# Mutating a minibinder against a Streptomyces siderophore-interacting protein

The target is the siderophore-interacting protein C-terminal domain-containing protein from Streptomyces.

Target sequence: MLLLGPAVADNRAIRFRPPEDTDLVLLWADETALPATAAVLETLPAGTPARVWLEVPHPGDVQDLATGADAEITWFVKDARDQGSPMALDSIRAAELPPAERPYVWIAGEAGCVRRLRRHFVGERGIDRGRVTFVGYWRHGLTEEQLREQG

Starting binder: SNLRVRITDDRVTVEYDGETETWYRIGKVRVEVDENGDTVTVEIEVKDEEGDDALLTITVAADDSVTVIVANLN

The predicted pose of the binder on its target:
Amino acid sequence: MLLLGPAVADNRAIRFRPPEDTDLVLLWADETALPATAAVLETLPAGTPARVWLEVPHPGDVQDLATGADAEITWFVKDARDQGSPMALDSIRAAELPPAERPYVWIAGEAGCVRRLRRHFVGERGIDRGRVTFVGYWRHGLTEEQLREQG
Amino acid sequence: SNLRVRITDDRVTVEYDGETETWYRIGKVRVEVDENGDTVTVEIEVKDEEGDDALLTITVAADDSVTVIVANLN
């Protein structure tokens, strides 16, 4: 379950609904959606072709995710100073994807990253907009912690 | 990071770190306050530049932090 800020509504970030005719699953997520990604991978039908790119803040966040899918999972460890651009984008652009007629894309994380990936999948790879699910967030706050750290 | 959200009669604009995204409103603005009065949530149905319907959810927490979530409605 993805929780961004207060849990006012249920988790609108998990909207994994591939059409029934899906023949390739493409997933990108950062740490905010990692639990949702793990759940998705556990539910994919055995042998489902999948390509997964995951970005996490620490090497210790890298884990073995259980799946029956035919998944290739690539992990990226974020530098704390890298913001707003997905580390995975160059890798995704260069990827040789399995042949597929009806791919499904699910991308979730920081909004700038999501926007760039959405533009790649729709605009550069030509994937139908109806086969792309995206969830992006922006955060801003002078939290009390941030205020106390200003010197 | 600077996050600015502007809601007008026909548009919602989100500006973050010098980048701007704009949506056209297509539905009601819904406002909900949690039971303690501490958290305000604003939901707005919008259409993006590519013609897809999406839901914008803006949450303002008690400490004045702001989160904006965009998700397509399909």

All structures and outcomes here are computed predictions, not experimental measurements.

## Step 1: Val14

Isoleucine in place of Val14, on the binder's second strand, outperforms the starting design in silico and becomes the running best. Both side chains rest against the target's Trp138, and the extra carbon plausibly improves the fit. The binder also repositions: its Trp23 leaves target Trp138 and, along with its Asp52, meets target Phe134, while its Glu50 loses a salt bridge to target Arg118.

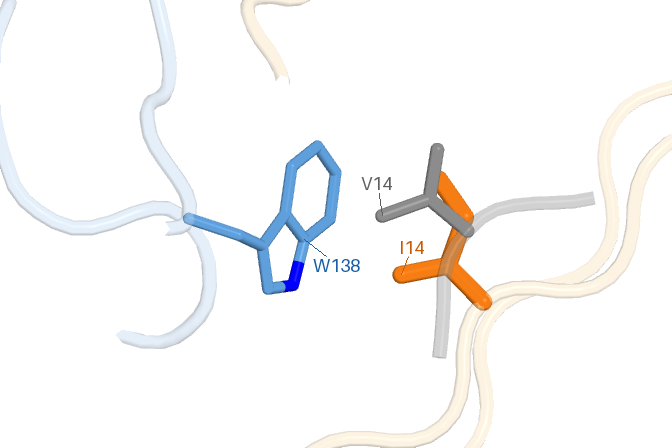
Isoleucine (orange) in place of Val14 (gray), beside the target's Trp138 (blue). Here and below, any dashes link polar atoms that lie close in one sampled model; a bond that most other predictions lack is treated as absent in the text.

## Step 2: Asn2 and Leu56

With leucine in place of Asn2 and tryptophan in place of Leu56, the design underperforms the running best and is dropped. Loop position 2 only grazes target His140 either way. On strand 6, Trp56 presses against target Trp138, which leucine hardly reaches, and the binder moves. Crowding is a possible cause, though the mutations are not tested separately.

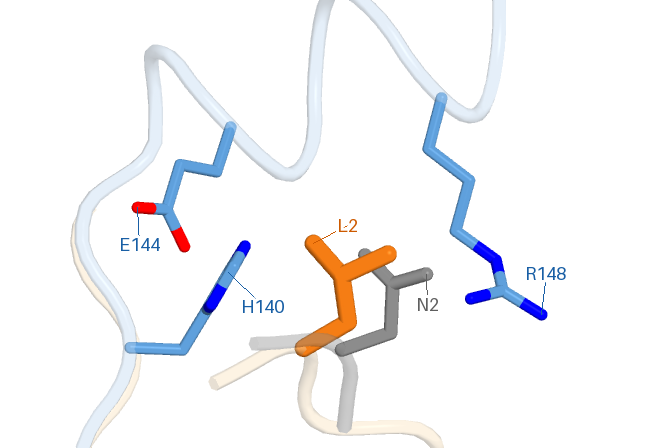
Leucine in place of Asn2, with target His140, Glu144 and Arg148.

## Step 3: Glu19, Asp48 and Glu50

Asparagine in place of both Glu19 and Asp48, plus arginine in place of Glu50, underperforms by a wide margin and is discarded. In the running best, Glu19 forms salt bridges with target Arg115 and Arg116, Asp48 pairs with target Arg118, and Glu50 brushes target Arg129. The variant cannot be placed reliably, probably because removing acids and adding a positive charge suits this arginine-rich surface poorly.

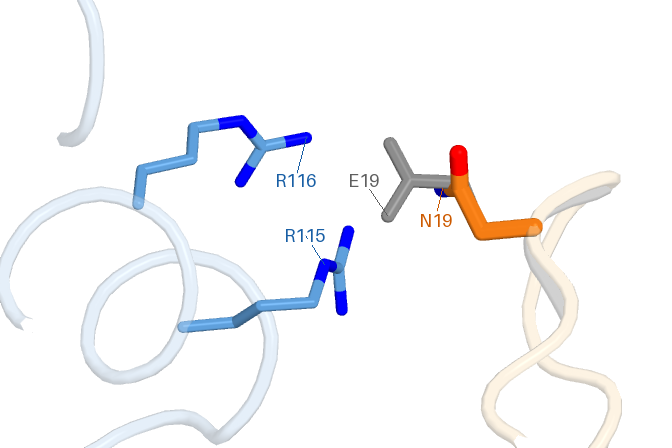
Asparagine in place of Glu19, overlaid on the earlier pose, with target Arg115 and Arg116.

## Step 4: Ser65

Tyrosine in place of Ser65, on strand 7, ties with the running best and is not kept. The ring retains serine's contact with target Gly141 and reaches target Thr143, while binder Asn72 loses its backbone hydrogen bond to target Arg15.

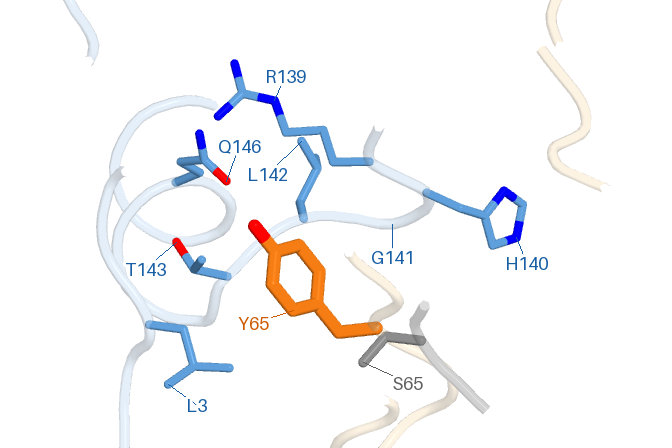
Tyrosine in place of Ser65, near target residues including Gly141, Leu142 and Thr143.

## Step 5: Asn72

Serine in place of Asn72 performs about the same in silico, so asparagine stays. From strand 7, the asparagine side chain hydrogen-bonds to the backbone of target Val132 and Phe134. Serine keeps the Phe134 bond, and binder Asn74 picks up the backbone of target Arg129 and Val132, which may compensate.

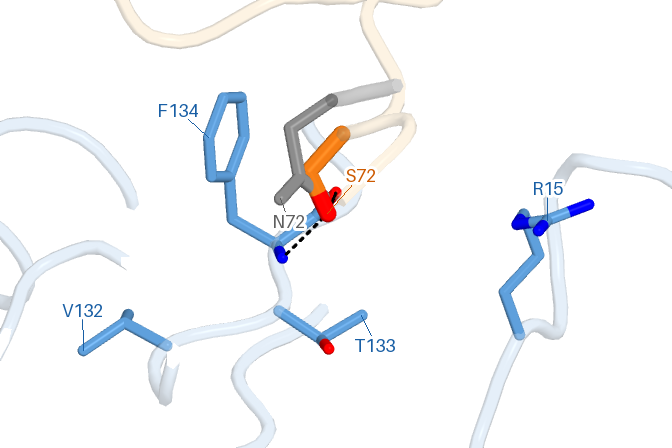
Serine in place of Asn72, with target Arg15, Val132, Thr133 and Phe134.

## Step 6: Glu21

Proline in place of Glu21 heavily underperforms the running best and is rejected. Glutamate lies against target Arg115 and Trp138 and forms a salt bridge with the arginine; proline scarcely reaches either, and the binder shifts. Lacking a backbone amide hydrogen, proline may also distort strand 3.

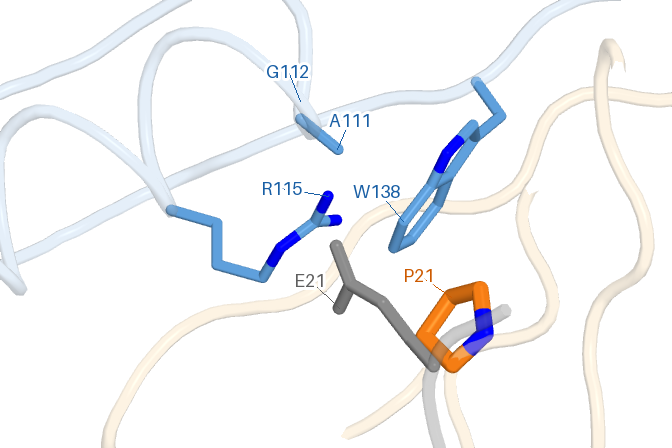
Proline in place of Glu21, with target Ala111, Gly112, Arg115 and Trp138.

## Step 7: Asn72

The design with leucine in place of Asn72 underperforms severely and is set aside. No dependable binding arrangement is predicted. Leucine is close to asparagine in size, but its side chain cannot hydrogen-bond to the backbone of target Val132 and Phe134, suggesting that polarity matters here.

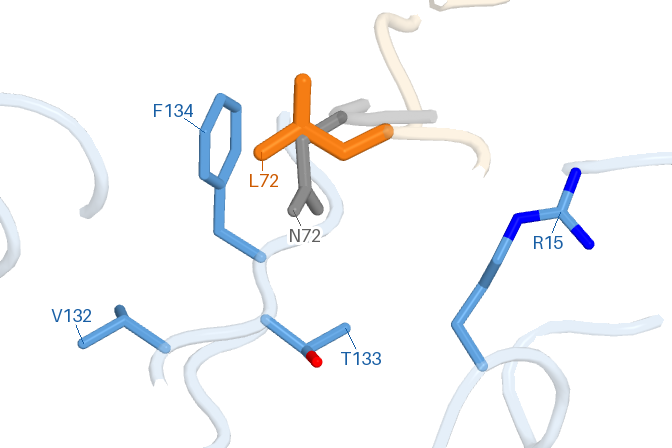
Leucine in place of Asn72, with target Arg15, Val132, Thr133 and Phe134.

## Step 8: Leu3 and Val66

Together, phenylalanine in place of Leu3 and arginine in place of Val66 greatly underperform, and the running best stands. Leu3, on strand 1, sits against target Trp138 and His140, while Val66, on strand 7, pairs backbones with that histidine. The variant has no trustworthy modelled position, so either larger side chain could be responsible.

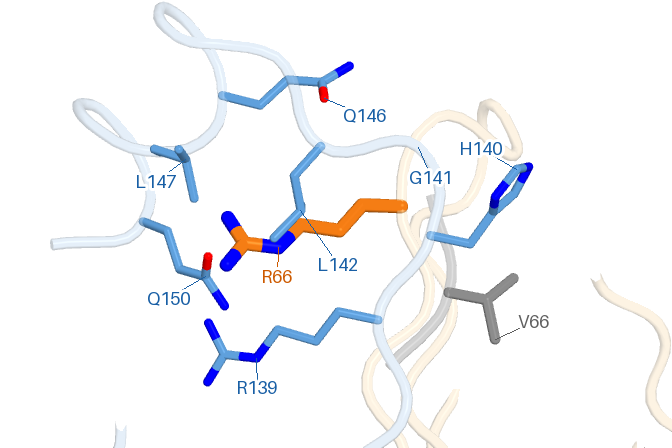
Arginine in place of Val66, overlaid on the earlier pose, near target Arg139, His140, Gly141 and Leu142.

## Step 9: Ala61 and Leu73

Lysine in place of Ala61 with asparagine in place of Leu73 outperforms in silico, and both enter the running best. Position 61 has no consistent target contact before or after. In the terminal loop, leucine only skims target Arg15, whereas Asn73 hydrogen-bonds to it and, through its backbone, to target Arg17. Binder Asn74 also gains bonds to the backbone of target Arg129 and Val132. This polar network is a plausible explanation, although neither mutation is isolated.

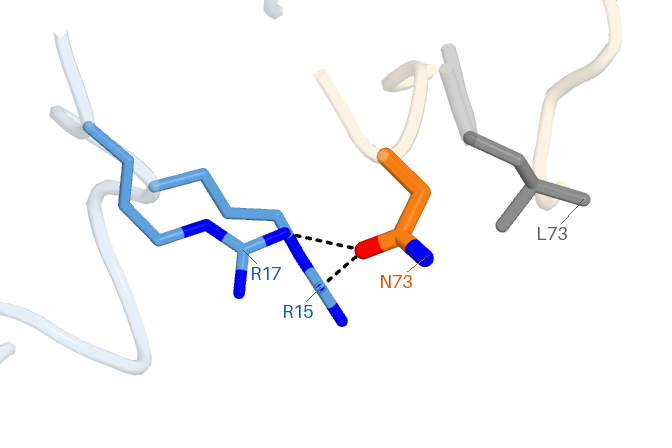
Asparagine in place of Leu73, with target Arg15 and Arg17.

## Step 10: Thr67, Ile69 and Asn72

Methionine in place of Thr67, valine in place of Ile69 and glutamine in place of Asn72 jointly underperform by a large margin, and the set is dropped. The binder shifts, with Met67 and Val69 both meeting target Tyr137. Gln72 lacks asparagine's side-chain bonds to the target backbone, and the binder's terminal loop loses hydrogen bonds too. This step alone cannot apportion the loss.

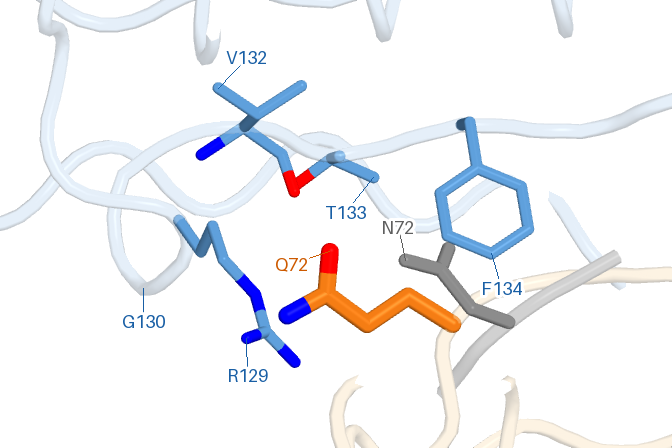
Glutamine in place of Asn72, with target Arg129, Gly130, Val132, Thr133 and Phe134.

## Step 11: Arg6, Asp48 and Asp52

A variant with histidine in place of Arg6, alanine in place of Asp48 and glutamine in place of Asp52 underperforms and is not adopted. Position 6 makes no lasting target contact. Ala48 gives up the salt bridge to target Arg118, and Gln52 touches target Arg118 and Arg129 without pairing charges. Binder Glu50 now bridges to target Arg118, but apparently cannot make up for the missing acids.

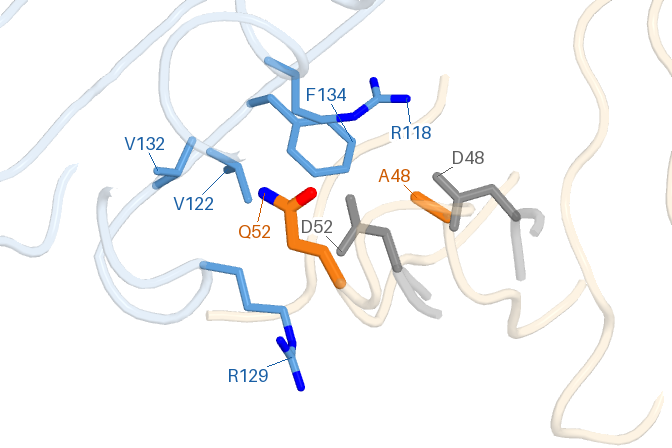
Glutamine in place of Asp52 and alanine in place of Asp48, near target Arg118, Arg129 and Phe134.

## Step 12: Asn72

On its own, glutamine in place of Asn72 strongly underperforms the running best and is rejected. Backbone pairing with target Phe134 survives, but the side-chain bonds to target Val132 and Phe134 vanish. The extra methylene probably carries the amide out of position, and this mutation could suffice to explain step 10.

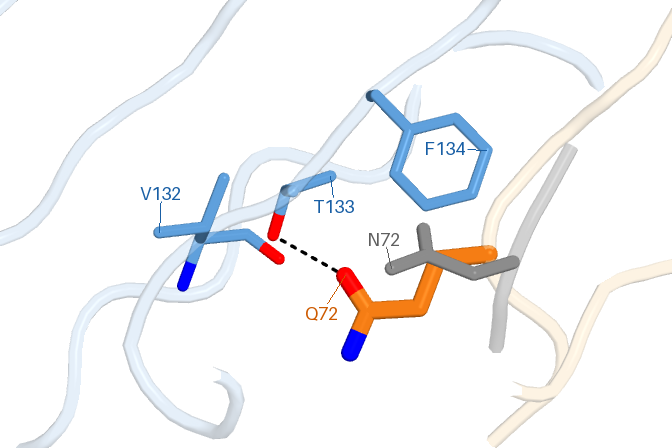
Glutamine in place of Asn72, with target Val132, Thr133 and Phe134.

## Step 13: Ile69

Valine in place of Ile69 comes out level in silico, and isoleucine remains. The shorter side chain loses contact with target Leu2 and only brushes target Val135, Gly136 and Tyr137, so the Leu2 contact seems to contribute little.

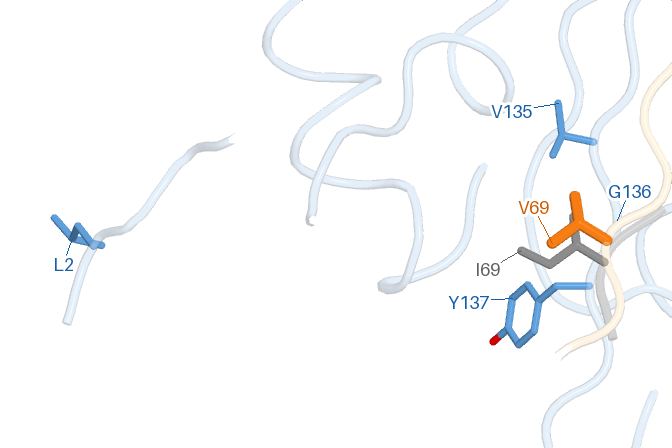
Valine in place of Ile69, with target Leu2, Val135, Gly136 and Tyr137.

## Step 14: Asp52

Arginine in place of Asp52, on strand 6, underperforms drastically and is discarded. Salt bridges to target Arg118 and Arg129 give way to a positive charge beside Arg129. The binder moves and its terminal loop loses hydrogen bonds, consistent with repulsion unsettling this end of the interface.

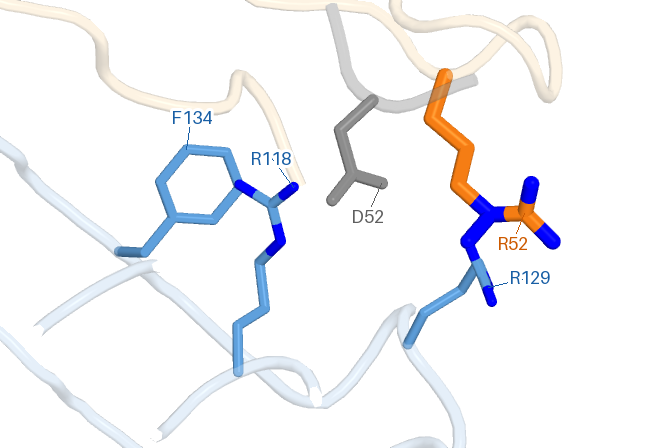
Arginine in place of Asp52, with target Arg118, Arg129 and Phe134.

## Step 15: Asn73 and Asn74

With leucine in place of Asn73 and glutamine in place of Asn74, the design underperforms, so both asparagines stay. Position 73 loses its hydrogen bonds to target Arg15 and Arg17, and position 74 loses those to target Arg129, Val132 and Thr133. The binder shifts and both replacements make only glancing contact, supporting a role for the loop's polar network.

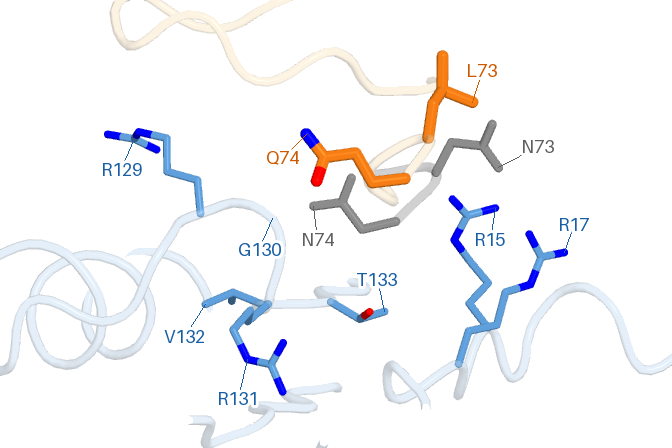
Glutamine in place of Asn74 and leucine in place of Asn73, with target Arg15, Arg17 and Arg129 through Thr133.

## Step 16: Thr67

Methionine in place of Thr67 outperforms the running best in silico and is carried forward. Threonine hardly engages the target, whereas the long, flexible methionine reaches from strand 7 to target Tyr137, Leu142 and Leu147, likely burying more hydrophobic surface. In step 10, Gln72 presumably masks this benefit.

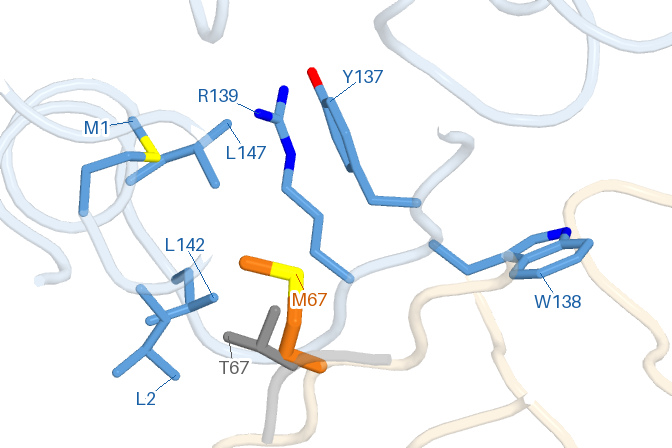
Methionine in place of Thr67, near target residues including Tyr137, Leu142 and Leu147.

## Step 17: Glu21, Trp23 and Asn36

Phenylalanine in place of Glu21, tyrosine in place of Trp23 and serine in place of Asn36 together outperform the running best, and all are kept. Phe21 gives up the salt bridge to target Arg115 but still covers target Arg115 and Trp138, adding the target's helical Ala111 and Gly112. Position 23 switches from target Phe134 to Trp138, while loop position 36 has no stable target contact. Binder Thr20 and Glu49 now engage target Arg115, though binder Asp48 loses its bridge to target Arg118. Fuller aromatic packing may explain the gain, but no mutation can be credited individually.

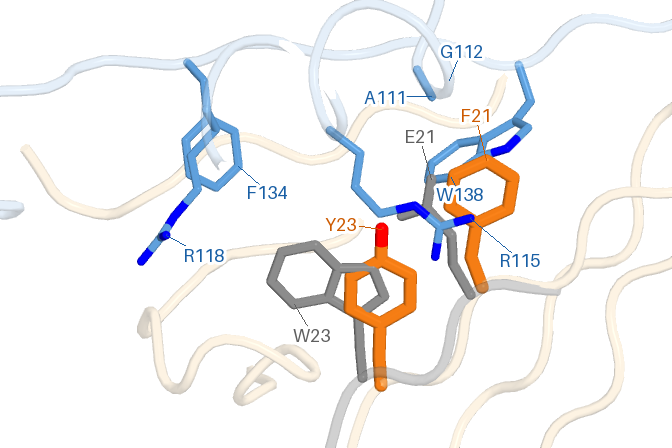
Phenylalanine in place of Glu21 and tyrosine in place of Trp23, with target Ala111, Gly112, Arg115, Arg118, Phe134 and Trp138.

## What the predictions favor

The overall best design combines steps 1, 9, 16 and 17 and far outperforms the start in silico.

Final binder: SNLRVRITDDRVTIEYDGETFTYYRIGKVRVEVDESGDTVTVEIEVKDEEGDDALLTITVKADDSVMVIVANNN

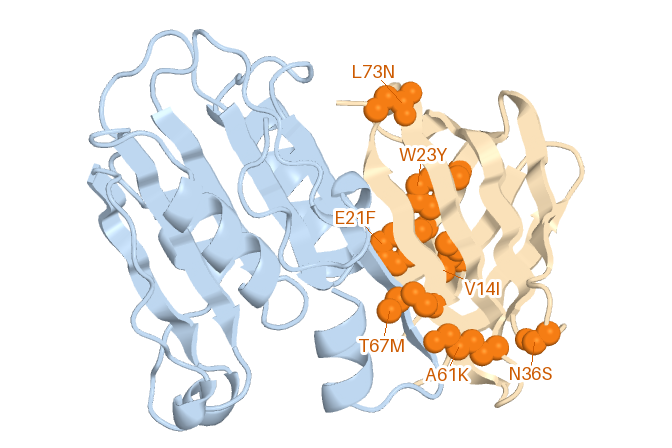
The final complex, with the target pale blue, the binder pale orange and the mutated side chains as orange spheres.

The predictions favor a binder strand that extends the target's sheet, with binder Val66, Val68, Val70 and Asn72 pairing backbones with target His140, Trp138, Gly136 and Phe134. Position 72 needs a short hydrogen-bonding side chain: asparagine or serine, rather than leucine or glutamine. Methionine at 67 improves predicted binding, while tyrosine at 65 and valine at 69 change little. Asparagines at 73 and 74 are favored as a pair, although only Asn74 retains clear contacts in the final model.

Around target Trp138, the models favor a hydrophobic and aromatic cluster of binder Leu3, Ile14, Tyr16, Phe21, Tyr23 and Leu56. The target's Arg115, Arg116, Arg118, Arg119 and Arg129 call for acids, supplied by binder Glu19, Glu49, Glu50 and, most directly tested, Asp52.

The predictions argue against stripping away several acids, a positive charge at 52 and proline at 21. Bulk alone is no guarantee either, since the combinations carrying Trp56, or Phe3 with Arg66, both underperform.